# Binding a strand edge on CheW

An arginine projects from an exposed β-strand of CheW, offering a positive charge right where a binder can pair with the backbone. Other charged residues lie nearby, along with a hydrophobic patch. The target is this chemotaxis protein from Paracoccaceae, and the binder is a 69-residue miniprotein. All structures and binding outcomes here come from computer prediction, not from measurement.

Target sequence: MTDAAPEEVKLLTFCVGAESFCLDIMAVRELRTWSPPTPLPHAPSYLSGVINLRGTILPVLDLAARLGLPSVEATERHVIIVVETASQSAGLVVEAVHAIRPVARDLFEPMPPAARNGSEDCLASLALVGGQMVRVIDVSAILTDRRAFSA

Starting binder: SEYVLIPAEDEDGDEVTEIFSKEDPKNILEMGELEDGKYYFIRERDGEVIEYIADEEQYNKLKEFFENQ

The two are predicted to dock like this:
């Protein structure tokens, strides 16, 4: 009951621009070929719009913009990763999805405390995947509106 | 443990890739053959029953994934 030996975490790996990322497959509902979302007026720049997912309206985020990275206009070569938390769902636009990789928990490292600005607020950790340190997305943080606390 | 990615079309004709796991109870309710080299599988999502259309290669991949338990 003391130390739970790390189990493997199954990570979906993908790219945004030249950067590789991953997220826990347990947060992934499905993958979809990109199609143009319906824009929303006055939305944050990272919110590309909404799509109709079988009768449910799903917000679609430009993940590059959400992470503070250079973004490009999406095309049908892009993928929407449909992600889900206990309370929210959204689509994340990425350039390509690569693989599902099992990664032992002891290969995860916390984010460095000095890394701030841009993407750190949306990252859960680093993980060693295939010999490279890859940024692990915090799905809940991605979906959280970072604008001012509402009073 | 094991996951498989299955490209298919959903009921609206949208291109999707469905994710299956032997450990996750997101089960296939039914699978079968259609005409013209097409195949279907049906699963429950969000309390709805959804039919997907796949080609033979993807259907066989999914079938083998579950038959090799």
């Amino acid at each position: 009951m003391t130390d739970a030996a790390p189990e493997e975490v199954k990570l979906l790996t993908f790219c945004v621009g030249a950067e590789s990322f991953c997220l826990d497959i347990m947060a992934v509902r499905e993958l979809r070929t990109w199609s143009p979302p319906t824009p929303l007026p006055h939305a944050p720049s990272y919110l590309s719009g909404v799509i109709n997912l079988r009768g449910t309206i799903l917000p679609v985020l430009d993940l590059a913009a959400r992470l503070g990275l250079p973004s490009v206009e999406a095309t049908e070569r892009h993928v929407i990763i449909v992600v889900e938390t206990a309370s929210q769902s959204a689509g994340l636009v990425v350039e390509a999805v690569h693989a599902i990789r099992p990664v032992a928990r002891d290969l995860f490292e916390p984010m460095p405390p000095a890394a701030r600005n841009g993407s750190e607020d949306c990252l859960a950790s680093l993980a060693l995947v295939g010999g490279q340190m890859v940024r692990v997305i915090d799905v809940s943080a991605i979906l959280t509106d970072r604008r001012a606390f509402s009073a | 443990s094991e996951y498989v990615l299955i490209p298919a079309e959903d009921e609206d004709g949208d291109e999707v890739t469905e994710i299956f796991s032997k450990e996750d109870p997101k089960n296939i309710l039914e699978m079968g053959e259609l005409e013209d080299g097409k195949y279907y599988f049906i699963r429950e999502r969000d309390g709805e029953v959804i039919e997907y259309i796949a080609d033979e290669e993807q259907y066989n991949k999914l079938k083998e994934f579950f038959e090799n338990q």

That arginine is CheW's Arg32, and it forms salt bridges with the binder's Asp10 and Asp14. The binder's second strand runs alongside, with Glu15 and Thr17 hydrogen-bonding to the backbone of target Thr33 and Leu31. Each design mutates the parent, the best design so far, and is compared with it.

## The strand edge and its flanks

The first design combines Leu5 to Phe, Glu15 to Lys and Ile50 to Thr, and it ranks far worse. In the parent, Leu5 on the first strand rests against target Ile100, Glu15 bonds to target Thr33, and Ile50 on the fifth strand lies against target Arg54. The mutant has no reliable binding pose, so no single change can be blamed. The starting binder remains the parent.

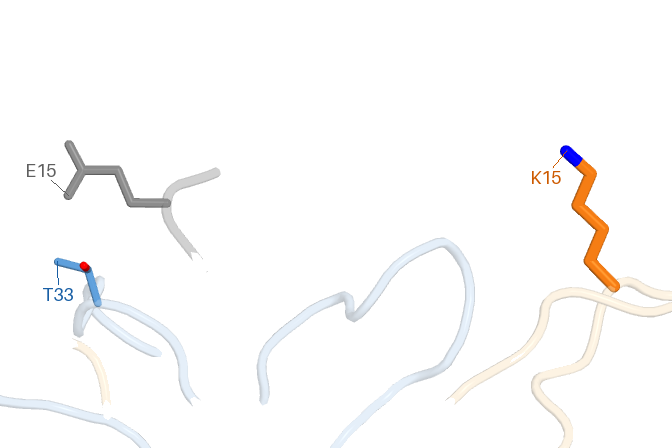
Glu15 to Lys near target Thr33, overlaid on the parent's pose, with the old side chain gray, the new one orange and target residues blue. Dashes in these pictures mark polar contacts in a single prediction; the text goes by what most predictions agree on, which may be fewer bonds.

Ser1 to Arg, at the binder's N-terminus, is predicted to destabilize the complex. Serine only grazes target Lys10, and arginine finds no lasting partner. A positive charge near that lysine may be unwelcome, and the mutation is dropped.

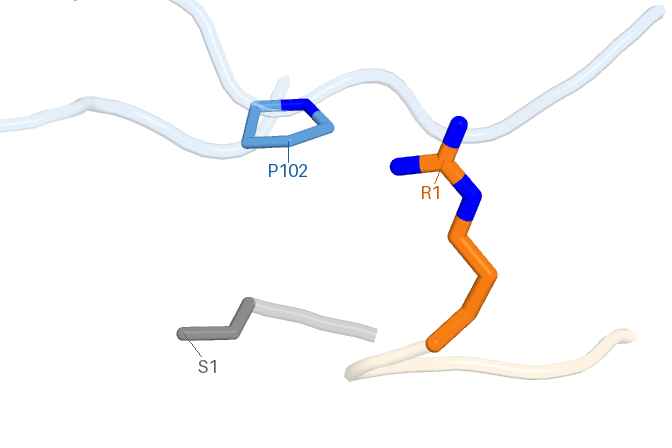
Ser1 to Arg with target Pro102, the old binder overlaid on the new pose.

Leu5 to Phe alone leaves the ranking about the same. The ring keeps target Ile100 and also reaches Leu12 and Leu31. Binder Ile19 trades target Val28 for Leu31, and binder Glu23 gains a salt bridge to target Lys10. These added contacts bring no clear benefit here, so the parent stands.

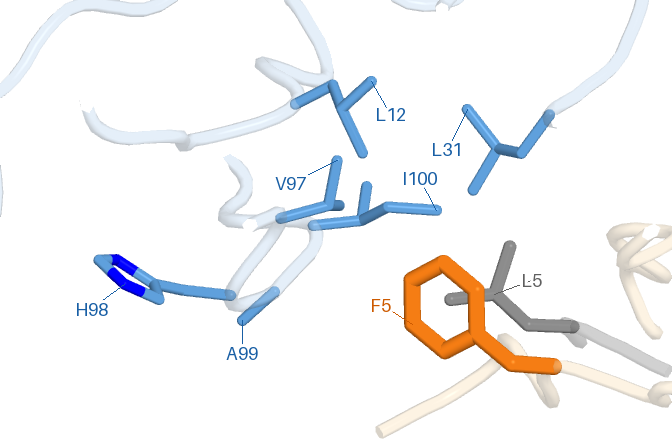
Leu5 to Phe among target Leu12, Leu31, Ala99 and Ile100.

Together, Glu18 to Gln and Asp46 to Lys make little difference to predicted stability. On the pairing strand, Gln18 replaces a like-charge encounter with target Glu30 by a hydrogen bond. In the loop after the fourth strand, Lys46 pairs with target Glu84 but gives up the aspartate's salt bridge to target Arg29. Gains and losses may cancel, and neither mutation is kept.

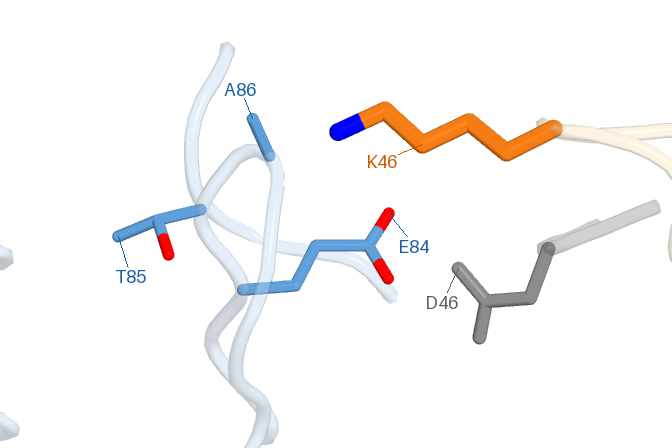
Asp46 to Lys beside target Glu84, Thr85 and Ala86, the old binder overlaid on the new pose.

## The pairing strand and the binder's helix

With Glu15 to Lys, Glu18 to Gln and Pro25 to Tyr, the design ranks far better and becomes the parent. Lys15 keeps the backbone pairing with target Thr33, though the glutamate's additional hydrogen bond goes. Gln18 again bonds to target Glu30, and binder Glu48 gains a salt bridge to target Arg29. Position 25, in the binder's helix, has no steady target contact as either residue. The gain belongs to the combination, since no mutation is isolated.

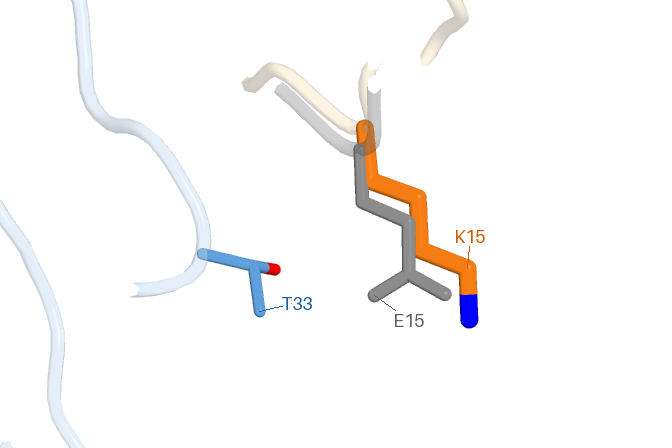
Glu15 to Lys next to target Thr33.

Changing the binder's Tyr25 to Lys is predicted to destabilize the complex severely. Although the tyrosine has no persistent contact with CheW, the mutant no longer docks in a dependable pose. Interface contacts cannot explain this; the ring may support the binder's own fold. Tyr25 stays.

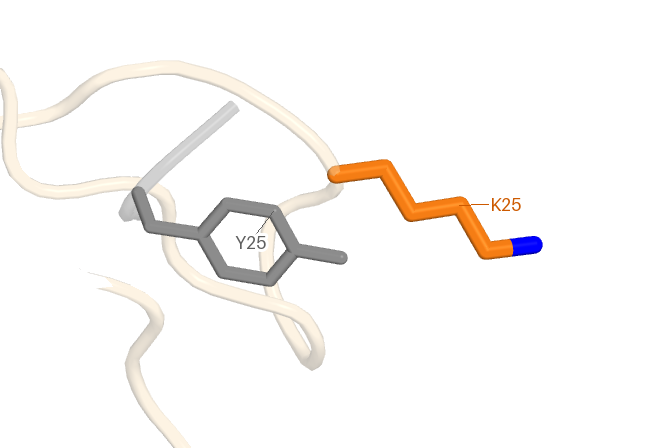
Binder Tyr25 to Lys, overlaid on the parent's pose, with no target residue near enough to draw.

## The arginines and the hydrophobic patch

A design carrying Asp10 to Ser and Asp46 to Thr ranks far worse and is discarded. Asp10, on the first strand, forms salt bridges with both Arg32 and Arg54 of CheW, whereas the short, neutral serine holds neither. Thr46 removes a negative charge near target Glu84 but only brushes target Arg29. The lost Asp10 bridges are the likelier cause, although the two changes are not separated.

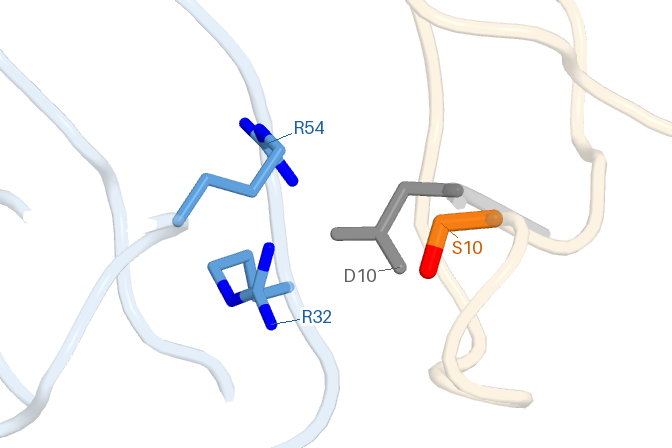
Asp10 to Ser facing target Arg32 and Arg54.

Leu5 to Phe, made in the current parent, is predicted to stabilize the complex and is carried forward. Leucine touches only target Ile100, while the ring spreads across Leu12, Leu31, Ala99 and Ile100. Binder Asp14 also settles against target Arg32, and binder Ile19 leaves target Val28. Fuller burial of the patch is a plausible reason, but the same mutation was neutral earlier, so its value appears to depend on the rest of the binder.

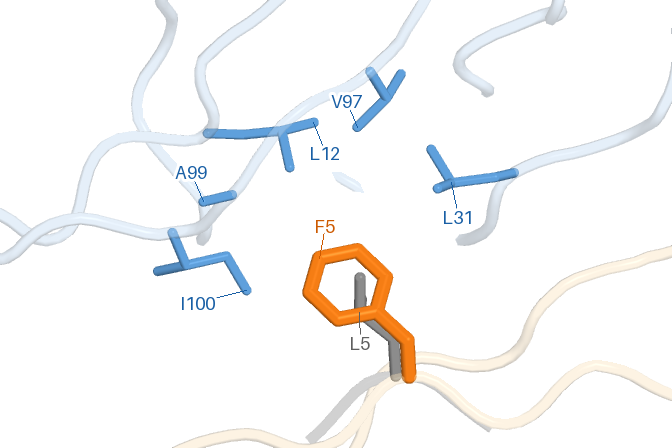
Leu5 to Phe with target Leu12, Leu31, Val97, Ala99 and Ile100.

Pairing Tyr3 to Phe with Asp10 to Leu gives a design that ranks worse. In the N-terminal loop, Phe3 retains the tyrosine's contacts with target Lys10, Ile25 and Ile100. Leu10 still leans on target Arg54 but cannot form the aspartate's salt bridges, and binder Asp14 loses its snug fit against target Arg32. Nonpolar contact seems a poor substitute for charge here, and the parent is retained.

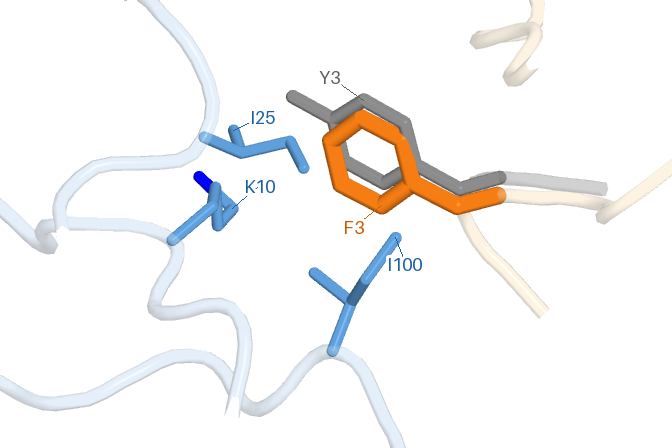
Tyr3 to Phe beside target Lys10, Ile25 and Ile100.

Glu2 to Ala, Phe5 to Ile and Asp14 to Asn are together predicted to destabilize the complex greatly. They remove the N-terminal Glu2's salt bridge to target Lys10, the ring in the hydrophobic patch, and the charge with which Asp14, on the pairing strand, meets target Arg32. No trustworthy pose emerges to show which loss matters most. All three are rejected.

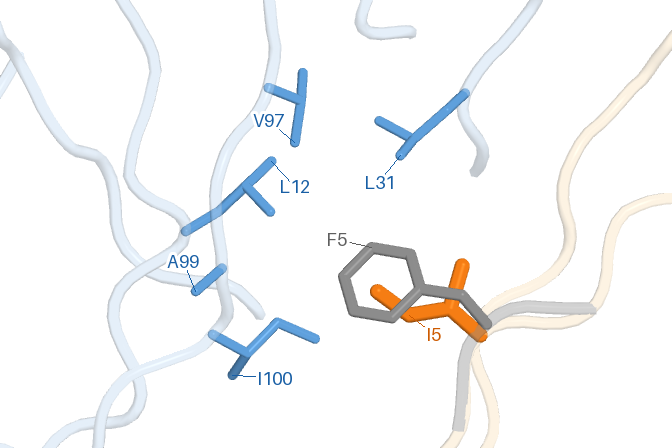
Phe5 to Ile among target Leu12, Leu31, Val97, Ala99 and Ile100.

On the fourth strand, Arg45 to Lys ranks worse and is set aside. Arginine lies along target Arg29, hydrogen-bonds to its backbone and forms a salt bridge with target Glu30. Lysine keeps only the backbone bond. Elsewhere, binder Gln18 loses target Glu30 and binder Tyr3 loses target Ile25, while binder Ile19 gains target Ile100. Because the charge is unchanged, the broad, flat guanidinium group probably makes the difference.

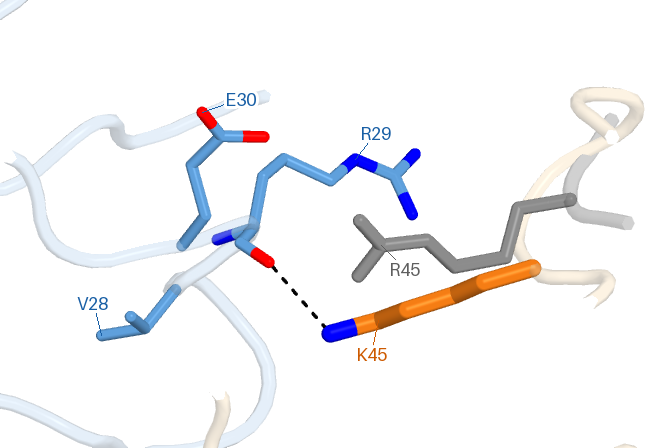
Arg45 to Lys alongside target Val28, Arg29 and Glu30.

Tyr3 to Lys is predicted to destabilize the complex by a wide margin. The lysine still reaches target Ile25 and Ile100 but no longer touches target Lys10. Binder Glu2 loses its salt bridge to that same residue, and Phe5 slips off target Ala99. A flexible cation probably suits this spot, between a lysine and hydrophobic side chains, much less than a ring does. The parent keeps Tyr3.

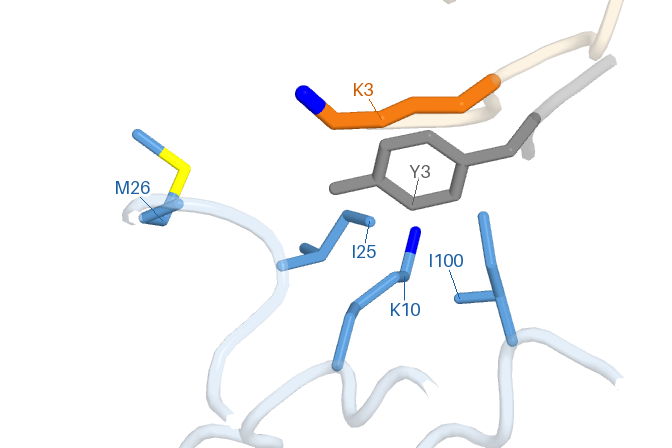
Tyr3 to Lys near target Lys10, Ile25, Met26 and Ile100.

The combination of Glu2 to Arg, Tyr3 to Phe and Asp14 to Glu ranks far worse and is not adopted. It reverses the charge facing target Lys10, removes the hydroxyl from the neighboring ring, and lengthens the acid that meets target Arg32. Charge repulsion is a reasonable suspect, but without a credible pose the cause stays open.

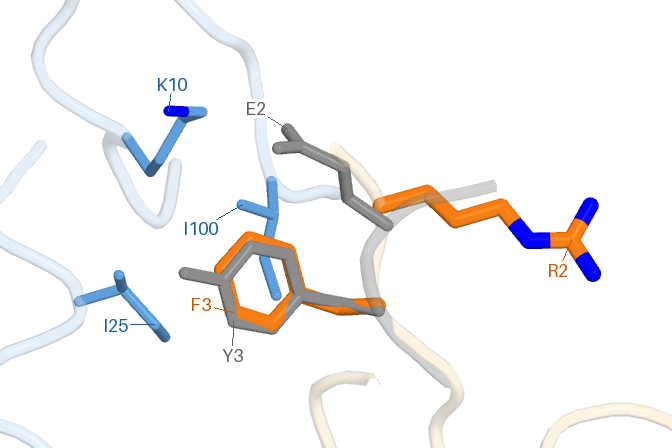
Tyr3 to Phe and Glu2 to Arg with target Lys10, Ile25 and Ile100, overlaid on the parent's pose.

## The charged rim and the adjoining strands

Asp46 to Lys with Ile50 to Thr is predicted to stabilize the complex, making this design the parent. Lys46 gives up the aspartate's salt bridge to target Arg29 and turns a repulsion with target Glu84 into an attraction. Binder Arg45 also pairs with Glu84, while losing its backbone bond to Arg29, and binder Asp10 comes near the like charge of target Glu30. The smaller, polar Thr50 maintains contact with target Arg54. Better charge matching at Glu84 may contribute, but Lys46 also appeared in a neutral design, and neither mutation is tested alone.

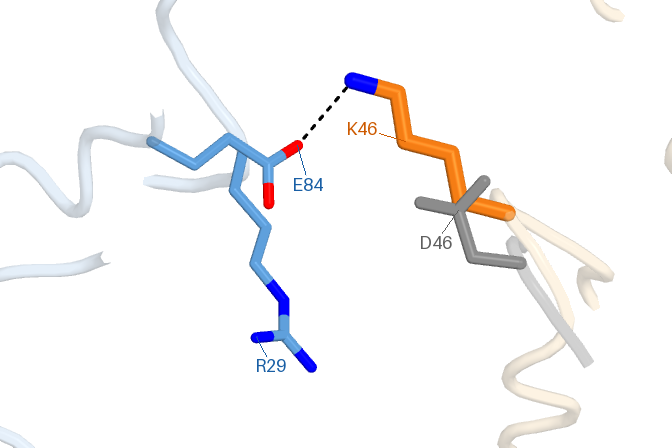
Asp46 to Lys with target Arg29 and Glu84.

Introducing Phe5 to Tyr and Glu48 to Leu yields a design that ranks far worse. Tyr5 hydrogen-bonds to the backbone of target His98 and keeps Ile100, but loses Leu12, Leu31 and Ala99. On the fifth strand, Glu48 had bridged target Arg29 and Arg54, whereas leucine merely skims Arg29. The new hydrogen bond seems unable to repay the lost burial and charge pairing, so the parent is unchanged.

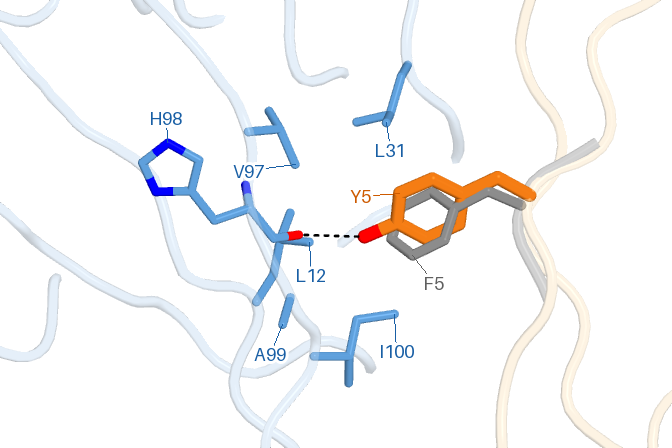
Phe5 to Tyr among target Leu12, Leu31, His98, Ala99 and Ile100.

Asp12 to Asn plus Thr17 to Pro is predicted to destabilize the complex sharply, and both are dropped. Asp12, in the loop between the first two strands, has only a glancing contact with target Arg54. Thr17 pairs with the backbone of target Leu31 and rests against that residue. Proline lacks an amide hydrogen and fits poorly within a β-strand, so broken pairing is the likely reason that no convincing pose is found.

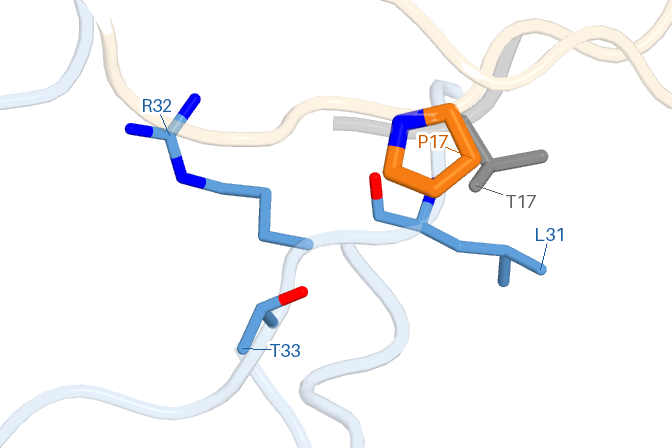
Thr17 to Pro beside target Leu31, Arg32 and Thr33, overlaid on the parent's pose.

Two fifth-strand mutations, Glu48 to Asp and Tyr52 to Trp, rank far worse together. The shorter acid keeps target Arg29 but loses Arg54. Trp52 lies against Arg54, which the tyrosine only grazed, along with target Glu30. Further away, binder Val16 gains contact with Glu30, Phe5 loses target Ala99, and Asp14 fits less closely against target Arg32. Either reduced reach or added bulk could be responsible, and neither change is kept.

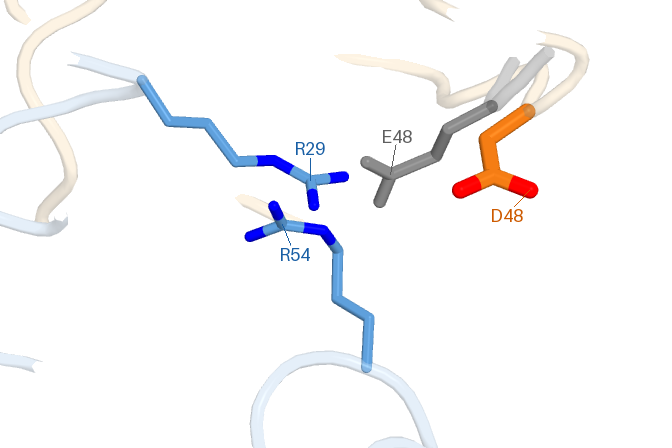
Glu48 to Asp with target Arg29 and Arg54.

Tyr3 to Phe by itself ranks about level with the parent, which is retained. The ring keeps target Lys10, Ile25 and Ile100, although binder Phe5 loses target Ala99. The hydroxyl therefore looks dispensable. This suggests that the earlier designs containing Phe3 suffered from their other mutations, though their parent was different.

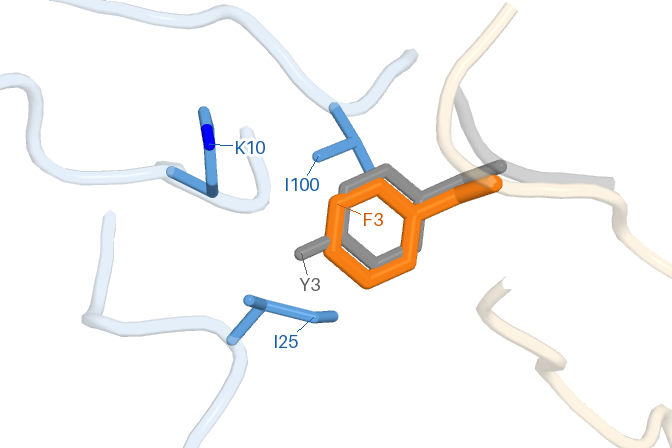
Tyr3 to Phe against target Lys10, Ile25 and Ile100.

## What CheW asks of a binder

The best design overall carries Leu5 to Phe, Glu15 to Lys, Glu18 to Gln, Pro25 to Tyr, Asp46 to Lys and Ile50 to Thr. It ranks far better than the starting binder, and its interface is predicted with confidence.

Final binder: SEYVFIPAEDEDGDKVTQIFSKEDYKNILEMGELEDGKYYFIRERKGEVTEYIADEEQYNKLKEFFENQ

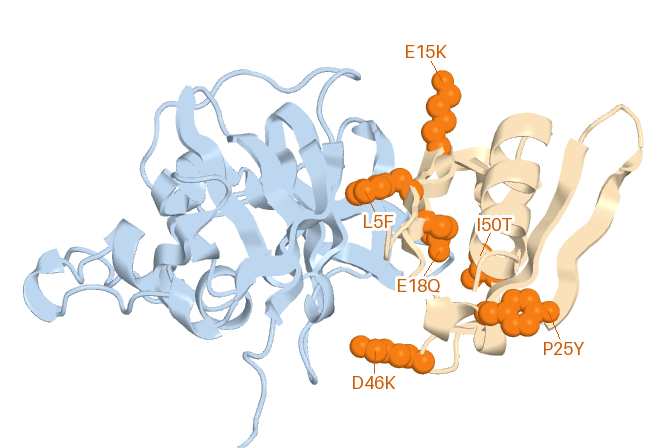
The final complex, with CheW pale blue, the binder pale orange and the side chains that differ from the start as orange spheres.

The predictions favor a binder whose positions 15 and 17 pair with the backbone of CheW's Thr33 and Leu31, with a neutral hydrogen-bonding residue at 18 facing target Glu30. On the hydrophobic side, they favor Phe at 5 over target Leu12, Leu31, Ala99 and Ile100, and either Tyr or Phe at 3 against target Lys10 and Ile25. Binder Ile19 adds further nonpolar contact.

The favored charges complement the target's: Asp10 and Asp14 for CheW's Arg32, Asp10 and Glu48 for its Arg54, Glu48 for its Arg29, and Arg45 and Lys46 for its Glu84. Much of this pattern is inferred from combined mutations, so individual contributions remain uncertain.

The predictions argue against proline in the pairing strand, positive charge near target Lys10, lysine in place of Arg45, and neutralizing the acids that meet the arginines. They also favor keeping the binder's Tyr25 over a lysine, even though it makes no steady contact with CheW.